# Editing a nanobody against a LysR family regulator

The site on this LysR family transcriptional regulator from Gammaproteobacteria posed a mixed chemical problem. Its helices presented hydrophobic side chains among glutamines and charged residues, beside a short loop with accessible backbone. A binder had to cover the nonpolar surface while satisfying the polar groups around it.

All structures and effects on binding were computed, and none was tested experimentally.

Target sequence: MMNEPWQRLPALSLKQLQYFVTLAQLRHFTDTASRLAISQPALSSALRQIETVLGGKLVNRTAATVTLTELGAAILPHAQRILSVAQAAFSDMQQIVEAGGDGTVRIL

Starting nanobody (VHH): QVQLVESGGALVQPGGSLRLSCAASGFTFSPLVFRWYRQAPGKEREWVAGMDTETGFTSYEDSVKGRFTISRDDARNTVYLQMNSLKPEDTAVYYCNVLLFLDYWGQGTQVTVSS

Co-folded model of the target and the binder:
Amino acid sequence: MMNEPWQRLPALSLKQLQYFVTLAQLRHFTDTASRLAISQPALSSALRQIETVLGGKLVNRTAATVTLTELGAAILPHAQRILSVAQAAFSDMQQIVEAGGDGTVRIL
Amino acid sequence: QVQLVESGGALVQPGGSLRLSCAASGFTFSPLVFRWYRQAPGKEREWVAGMDTETGFTSYEDSVKGRFTISRDDARNTVYLQMNSLKPEDTAVYYCNVLLFLDYWGQGTQVTVSS
Repeated sequence: MMNEPWQRLPALSLKQLQYFVTLAQLRHFTDTASRLAISQPALSSALRQIETVLGGKLVNRTAATVTLTELGAAILPHAQRILSVAQAAFSDMQQIVEAGGDGTVRIL
Repeated sequence: QVQLVESGGALVQPGGSLRLSCAASGFTFSPLVFRWYRQAPGKEREWVAGMDTETGFTSYEDSVKGRFTISRDDARNTVYLQMNSLKPEDTAVYYCNVLLFLDYWGQGTQVTVSS
């Protein structure tokens, strides 16, 4: 019984990381939800899900102002790196699609 | 390559209406968040409105709620900002923004509301 490694990936999405990074920047749940075009409950739920996967709290939740926990501060640069790599890779994939989708750079 | 081109900026009188367009190219549309920002002379760029292209959820800054409407046309890869009941305080350069993983910006279009 062999499972492919990607069948066991953690339930961690790029959207959840984007929500966390944006919240860390704006420090306010309401502002963050508005800038992301989601409801505040959806933002709160997504953060809870990433915290469950990582096994710890990323933010200290207050009524008005958000601060990062030690874990949140430690995770933030990794979340930013993942998003940066995803953006660059997606740009490359778009170029492949525009070039006819064969995955080969044609110089001739 | 990814490009965002705004159009539709004009001089209008207070109380008038205007529709801005943002033509996007070099994107596959989902999952994206389209946003409009504006920058008045001497001020920081501020968020105005946003739309999640996957869910259709929209959000607006308080001062534009009920006056501005963000919408899209998937067939034309275009997002709009319908601006009604315009005020002199709405005078700004309006920028289209796409949030894929990180931000992409357009060049801006000038809106002037003046008698």

Residues are numbered sequentially along each chain, not by an antibody scheme. Every edit was to the binder and was made on the best design so far.

## 1. Position 100

Changing leucine 100 to lysine gave a greatly impaired binder in the prediction. In CDR3, Leu100 had packed against target Phe90 and hydrogen-bonded through its backbone to target Gln18. The variant could not be placed reliably, perhaps because a charge is costly beside an aromatic surface.

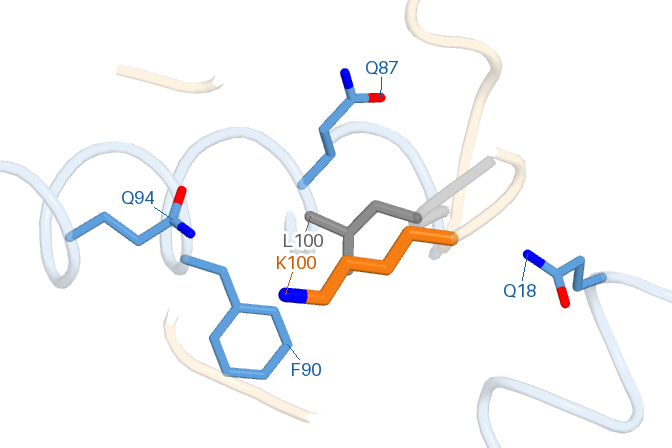
Leucine 100 to lysine near target Gln18, Gln87 and Phe90, with the old side chain gray, the new one orange and target residues blue. In every panel, a dashed line is a polar contact in that particular model; only those that persist from model to model count as bonds in the text.

## 2. Positions 28 and 53

With threonine 28 to valine and threonine 53 to serine, the design was predicted to outperform the starting binder, and both edits were kept. In CDR1, Thr28 had rested on target Gln94. Val28 added a backbone hydrogen bond to it and reached target Val97, a plausible partner for a nonpolar side chain. Position 53 made no steady contact in either form.

Elsewhere, binder Leu32 gained packing on target Lys15 and Gln18, and binder Asp52 on target Ala37. The binder lost its Leu100 bond to target Gln18 and its Leu102 contact with target Ser84. Neither edit could be credited alone.

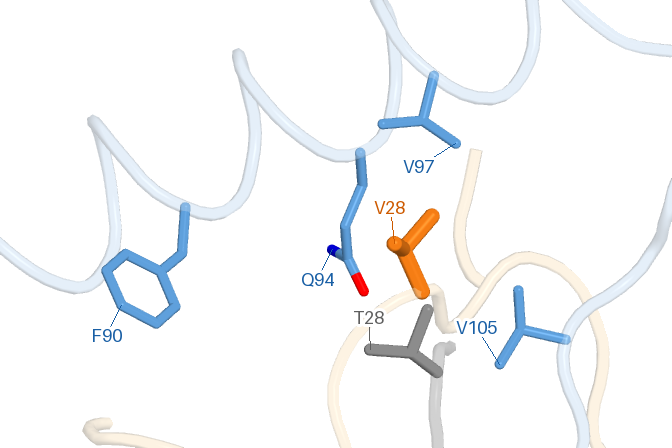
Threonine 28 to valine near target Phe90, Gln94 and Val97.

## 3. Positions 26 and 57

Once the binder acquired glycine 26 to serine and phenylalanine 57 to arginine, the complex was expected to be more stable, and both edits were carried forward. Gly26 had only grazed target Gln94 and Glu98, whereas the Ser26 backbone hydrogen-bonded to Gln94. In CDR2, Arg57 retained the packing of Phe57 on target Ala37 and Ile38 and extended to Ser39, suggesting that a long chain with a polar tip suited this loop. Binder Arg35 also gained packing on target Arg35.

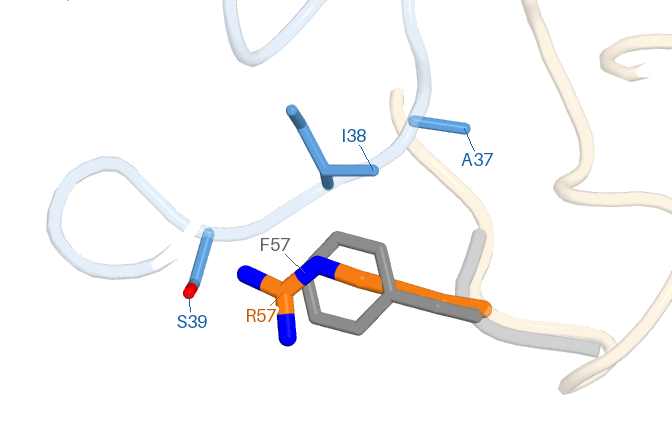
Phenylalanine 57 to arginine beside target Ala37, Ile38 and Ser39.

## 4. Positions 33 and 52

With valine 33 to lysine and aspartate 52 to serine, the modeled binder appeared to bind far less tightly. Val33 had contacted target Leu36, and Asp52 target Ala37, but the variant had no dependable binding position. A long, charged chain against leucine was a plausible cause, although the serine may have contributed.

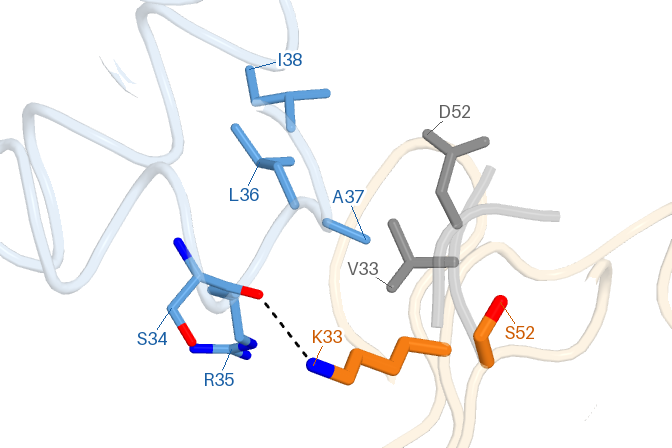
Valine 33 to lysine and aspartate 52 to serine near target Arg35, Leu36 and Ala37.

## 5. Positions 33 and 102

For the variant combining valine 33 to phenylalanine and leucine 102 to threonine, predicted binding strength shrank sharply. No convincing complex emerged. The ring may have been too bulky beside target Leu36, or threonine may have poorly replaced Leu102, which had packed on target Gln87 and bonded to it through the backbone.

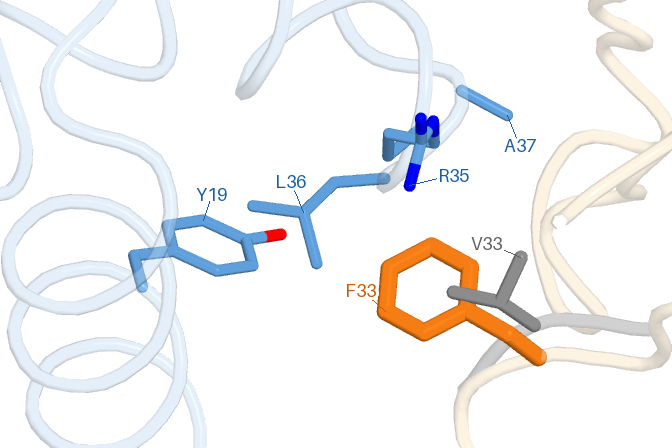
Valine 33 to phenylalanine near target Tyr19, Arg35 and Leu36.

## 6. Position 57

The edit of arginine 57 to glutamine produced a much poorer predicted binder. Of target Ala37, Ile38 and Ser39, glutamine touched only Ile38, and the packing between binder Arg35 and target Arg35 disappeared. Since phenylalanine had also covered more of this loop, side-chain size probably mattered here.

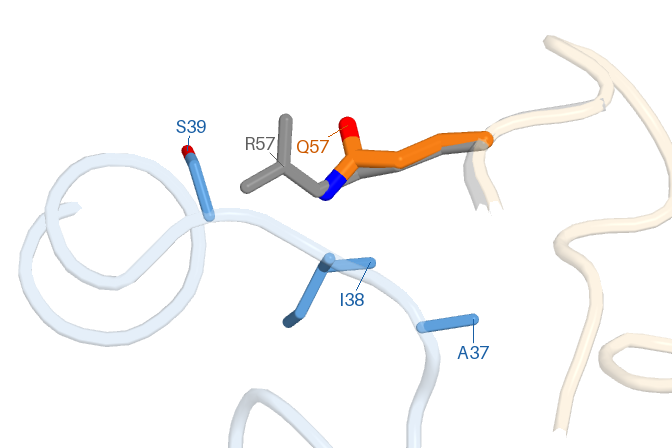
Arginine 57 to glutamine beside target Ala37, Ile38 and Ser39.

## 7. Positions 51 and 101

After methionine 51 to arginine and phenylalanine 101 to leucine, the design roughly matched the best design so far in predicted binding, and it was not adopted. Position 51 only brushed target Ala37 in either form. Like Phe101, Leu101 packed against target Leu14, Leu83, Ala86, Gln87 and Phe90, with backbone hydrogen bonds to target Gln18 and Gln87. This largely hydrophobic patch apparently did not require an aromatic ring.

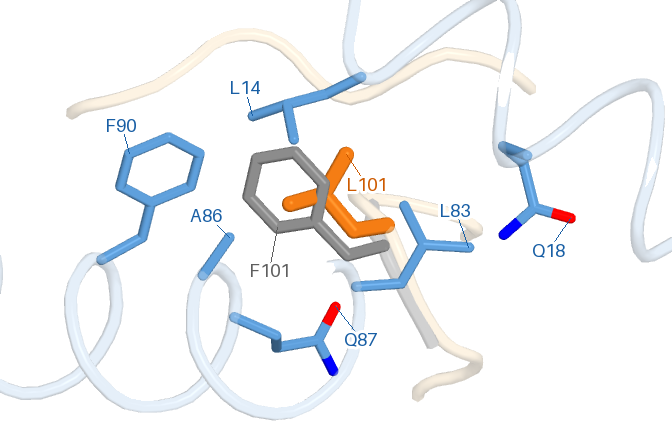
Phenylalanine 101 to leucine among target Leu14, Leu83, Ala86 and Phe90.

## 8. Positions 32 and 102

Introducing leucine 32 to glutamate and leucine 102 to aspartate made the complex far less stable in the prediction. Leu32 had lain against target Lys15 and Gln18, and Leu102 against target Gln87. Although glutamate could in principle pair with the lysine, the binder found no reliable placement. Either carboxylate may have been costly to remove from water.

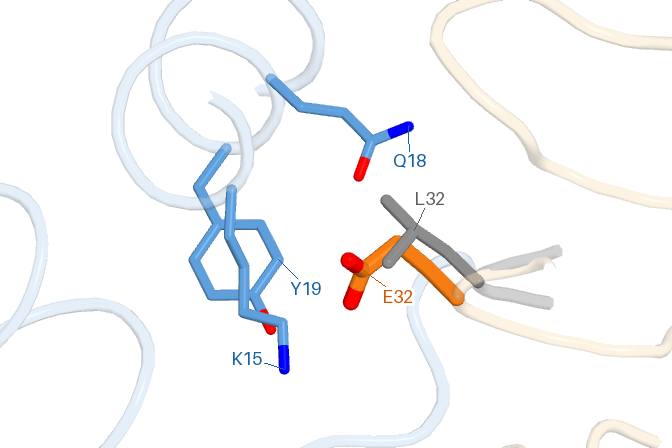
Leucine 32 to glutamate near target Lys15, Gln18 and Tyr19.

## 9. Position 28

With valine 28 changed to phenylalanine, the binder was computed to bind about as tightly, and valine stayed. Both side chains packed on target Gln94 and Val97. The position evidently had room for a ring, but the extra bulk found no new partner.

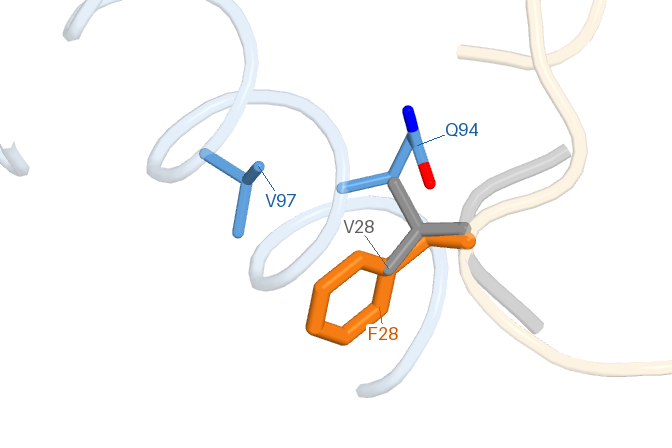
Valine 28 to phenylalanine beside target Gln94 and Val97.

## 10. Positions 26 and 104

For serine 26 to tyrosine together with tyrosine 104 to isoleucine, the expected strength of binding fell steeply. Ser26 had bonded to target Gln94, while Tyr104 had both packed on and hydrogen-bonded to target Gln87. The variant's position was uncertain. Crowding at 26 or loss of the polar aromatic side chain at 104 could have been responsible.

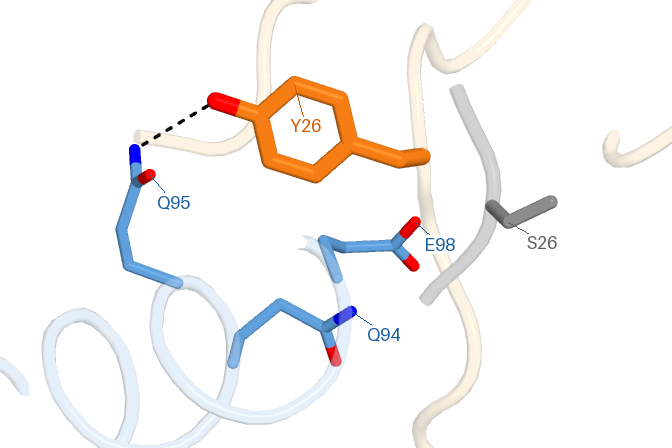
Serine 26 to tyrosine near target Gln94, Gln95 and Glu98.

## 11. Position 33

Changing valine 33 to threonine yielded a roughly equivalent binder in the model, and valine was retained. Threonine has nearly the same branched shape and preserved the packing on target Leu36. Shape therefore seemed to matter more than a fully nonpolar surface.

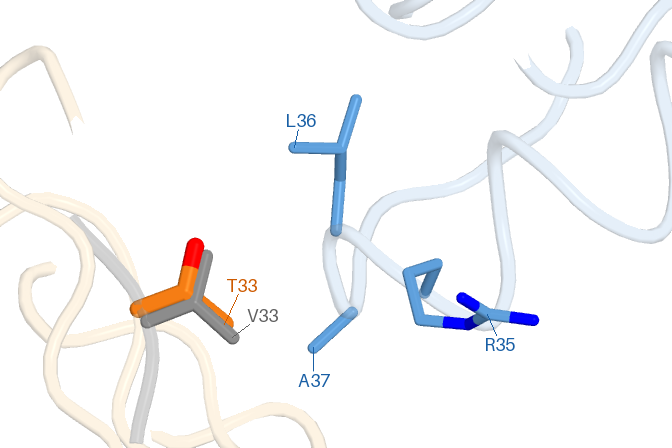
Valine 33 to threonine near target Arg35, Leu36 and Ala37.

## 12. Positions 28 and 33

When valine 28 to threonine was paired with valine 33 to proline, the best design so far remained much the better predicted binder. The valines had covered target Gln94, Val97 and Leu36, and the variant gave no trustworthy complex. Proline was the likelier cause, since threonine 28 had been compatible with a placed complex in the starting design.

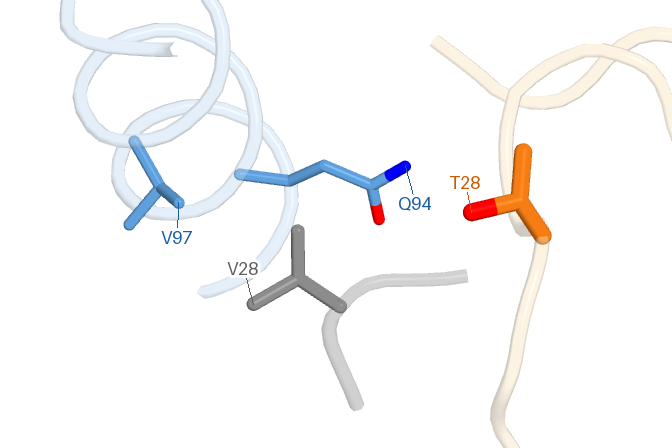
Valine 28 to threonine near target Gln94 and Val97, with the variant laid onto the earlier design's pose.

## 13. Position 52

With the single edit of aspartate 52 to asparagine, the complex was predicted to be more stable, and this became the best design so far. Asn52 kept the packing on target Ala37 and added a hydrogen bond to the backbone of target Leu36. An amide can donate to a backbone carbonyl, which a charged carboxylate cannot, and this probably explained the gain.

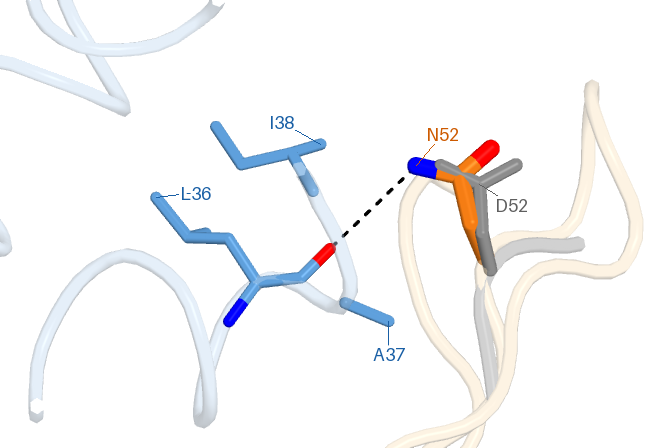
Aspartate 52 to asparagine beside target Leu36, Ala37 and Ile38.

## 14. Positions 26 and 59

Carrying serine 26 to methionine and serine 59 to aspartate, the modeled binder appeared to bind less tightly. Met26 lost the bond to target Gln94 and made no steady contact. Asp59 still packed on target Ser34, but its hydrogen bond moved from that residue's backbone to its side chain. A new bond from binder Arg57 to the target Ile38 backbone and packing of binder Leu100 on target Phe90 evidently did not compensate.

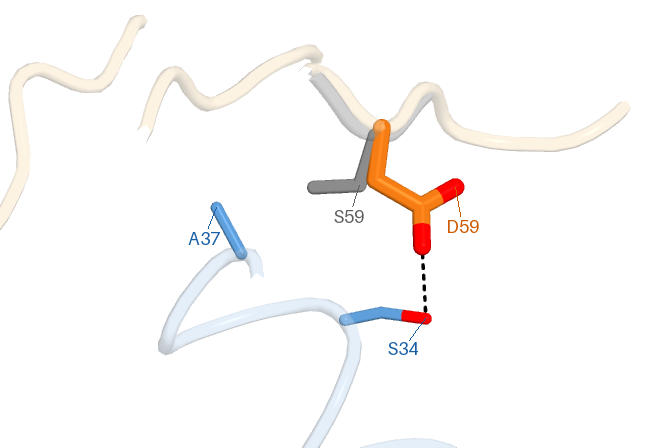
Serine 59 to aspartate near target Ser34 and Ala37.

## 15. Position 26

On reverting serine 26 to glycine, predicted binding strength declined. The backbone hydrogen bond to target Gln94 gave way to glancing contact with target Gln94 and Glu98. This isolated a benefit of serine, which may have held the backbone in a bonding conformation that neither flexible glycine nor larger methionine favored.

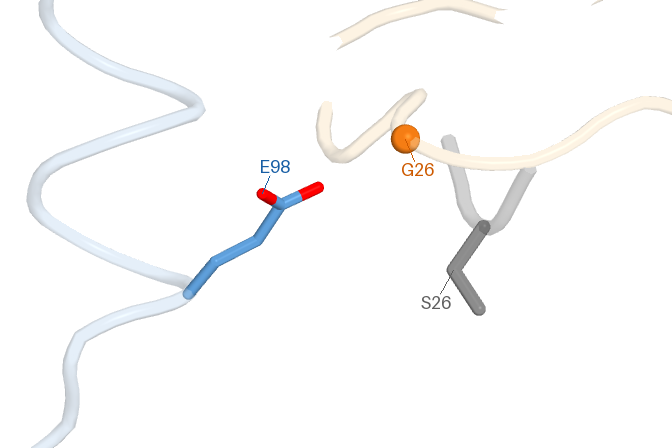
Serine 26 to glycine near target Glu98, with the old binder laid onto the new pose.

## 16. Positions 59 and 104

The combination of serine 59 to methionine and tyrosine 104 to tryptophan gave an impaired binder in the prediction. Met59 packed on target Ser34 and Ala37 but lost the bond to the Ser34 backbone. Trp104 stayed against target Gln87 without hydrogen-bonding to it. Both edits removed a hydroxyl, and larger side chains apparently did not make up for it.

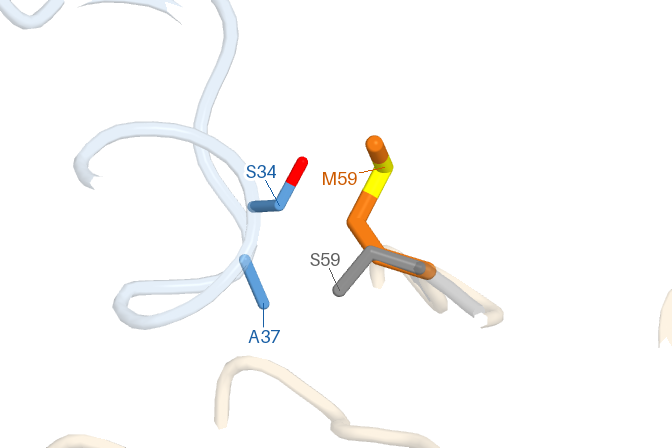
Serine 59 to methionine near target Ser34 and Ala37.

## 17. Positions 101 and 102

With phenylalanine 101 to leucine and leucine 102 to valine, the design was expected to fall behind the best design so far. Leu101 again preserved the contacts of phenylalanine. Val102 packed on target Gln87 but lost its backbone bond there, while binder Leu100 gained packing on the same glutamine. Because Leu101 had been tolerated in design 7, valine was the more likely cause, though it was not tested alone.

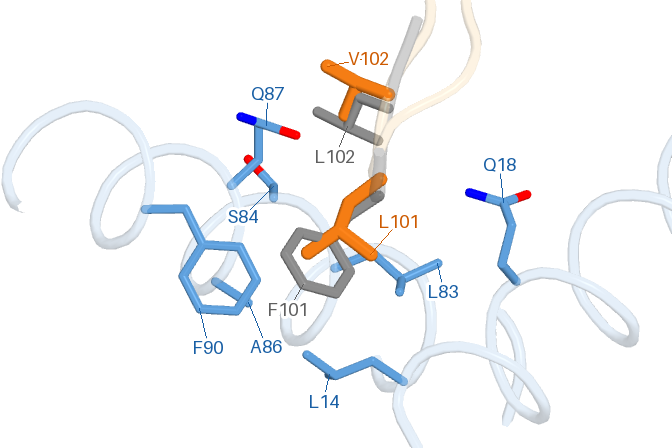
Phenylalanine 101 to leucine and leucine 102 to valine near target Leu83, Ser84, Gln87 and Phe90.

## 18. Position 52

After the edit of asparagine 52 to threonine, the computed complex was much less stable. The binder could no longer be positioned with confidence. Shorter, branched threonine may have failed both to reach the target Leu36 backbone and to fit against target Ala37, where aspartate and asparagine had both packed.

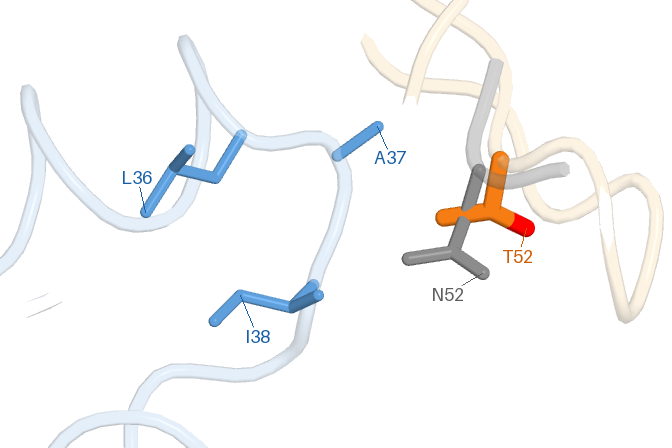
Asparagine 52 to threonine near target Leu36, Ala37 and Ile38.

## 19. Position 33

With valine 33 to proline alone, the binder was predicted to bind far less tightly, and no credible arrangement was found. Proline restricts the backbone and lacks an amide hydrogen, so it may have distorted the segment facing target Leu36. This edit could by itself have accounted for the result of design 12.

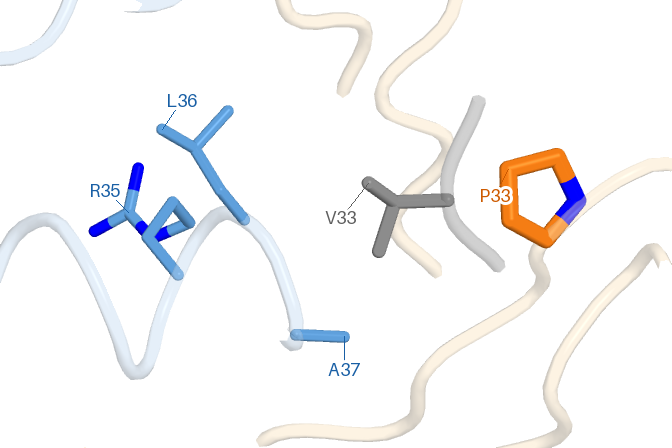
Valine 33 to proline near target Arg35, Leu36 and Ala37.

## The best design

Design 13 was the best overall, with a confidently modeled interface and much better predicted binding than the start. It carried Ser26, Val28, Asn52, Ser53 and Arg57.

Final sequence: QVQLVESGGALVQPGGSLRLSCAASSFVFSPLVFRWYRQAPGKEREWVAGMNSETGRTSYEDSVKGRFTISRDDARNTVYLQMNSLKPEDTAVYYCNVLLFLDYWGQGTQVTVSS

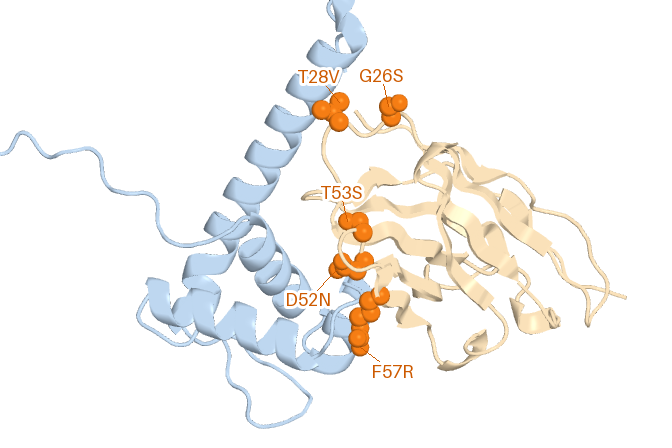
The whole final complex, with the target pale blue, the binder pale orange and side chains that differ from the start as orange spheres.

## What the target wants from a binder

On the target's helices, the predictions favored a sizable hydrophobic side chain at binder position 101, phenylalanine or leucine, against target Leu14, Leu83, Ala86 and Phe90. Binder Leu102 and Tyr104 supplied packing and hydrogen bonds at target Gln87. Near target Gln94 and Val97, the models preferred serine at binder position 26 and accepted valine or phenylalanine at 28. Binder Phe29 on target Phe90 and Met93, and the salt bridge from binder Glu54 to target Lys15, were present but never varied.

Around the target's short loop, the predictions favored valine or threonine at binder position 33 against Leu36, asparagine at 52 and serine at 59 to bond to the target backbone, and a large side chain such as arginine at 57.

They disfavored glycine at binder position 26, proline at 33, threonine at 52, glutamine at 57 and lysine at 100. Paired edits also argued, less conclusively, against acids at 32 and 102, bulk at 26 and 33, shorter side chains at 102, and losing the hydroxyls at 59 and 104.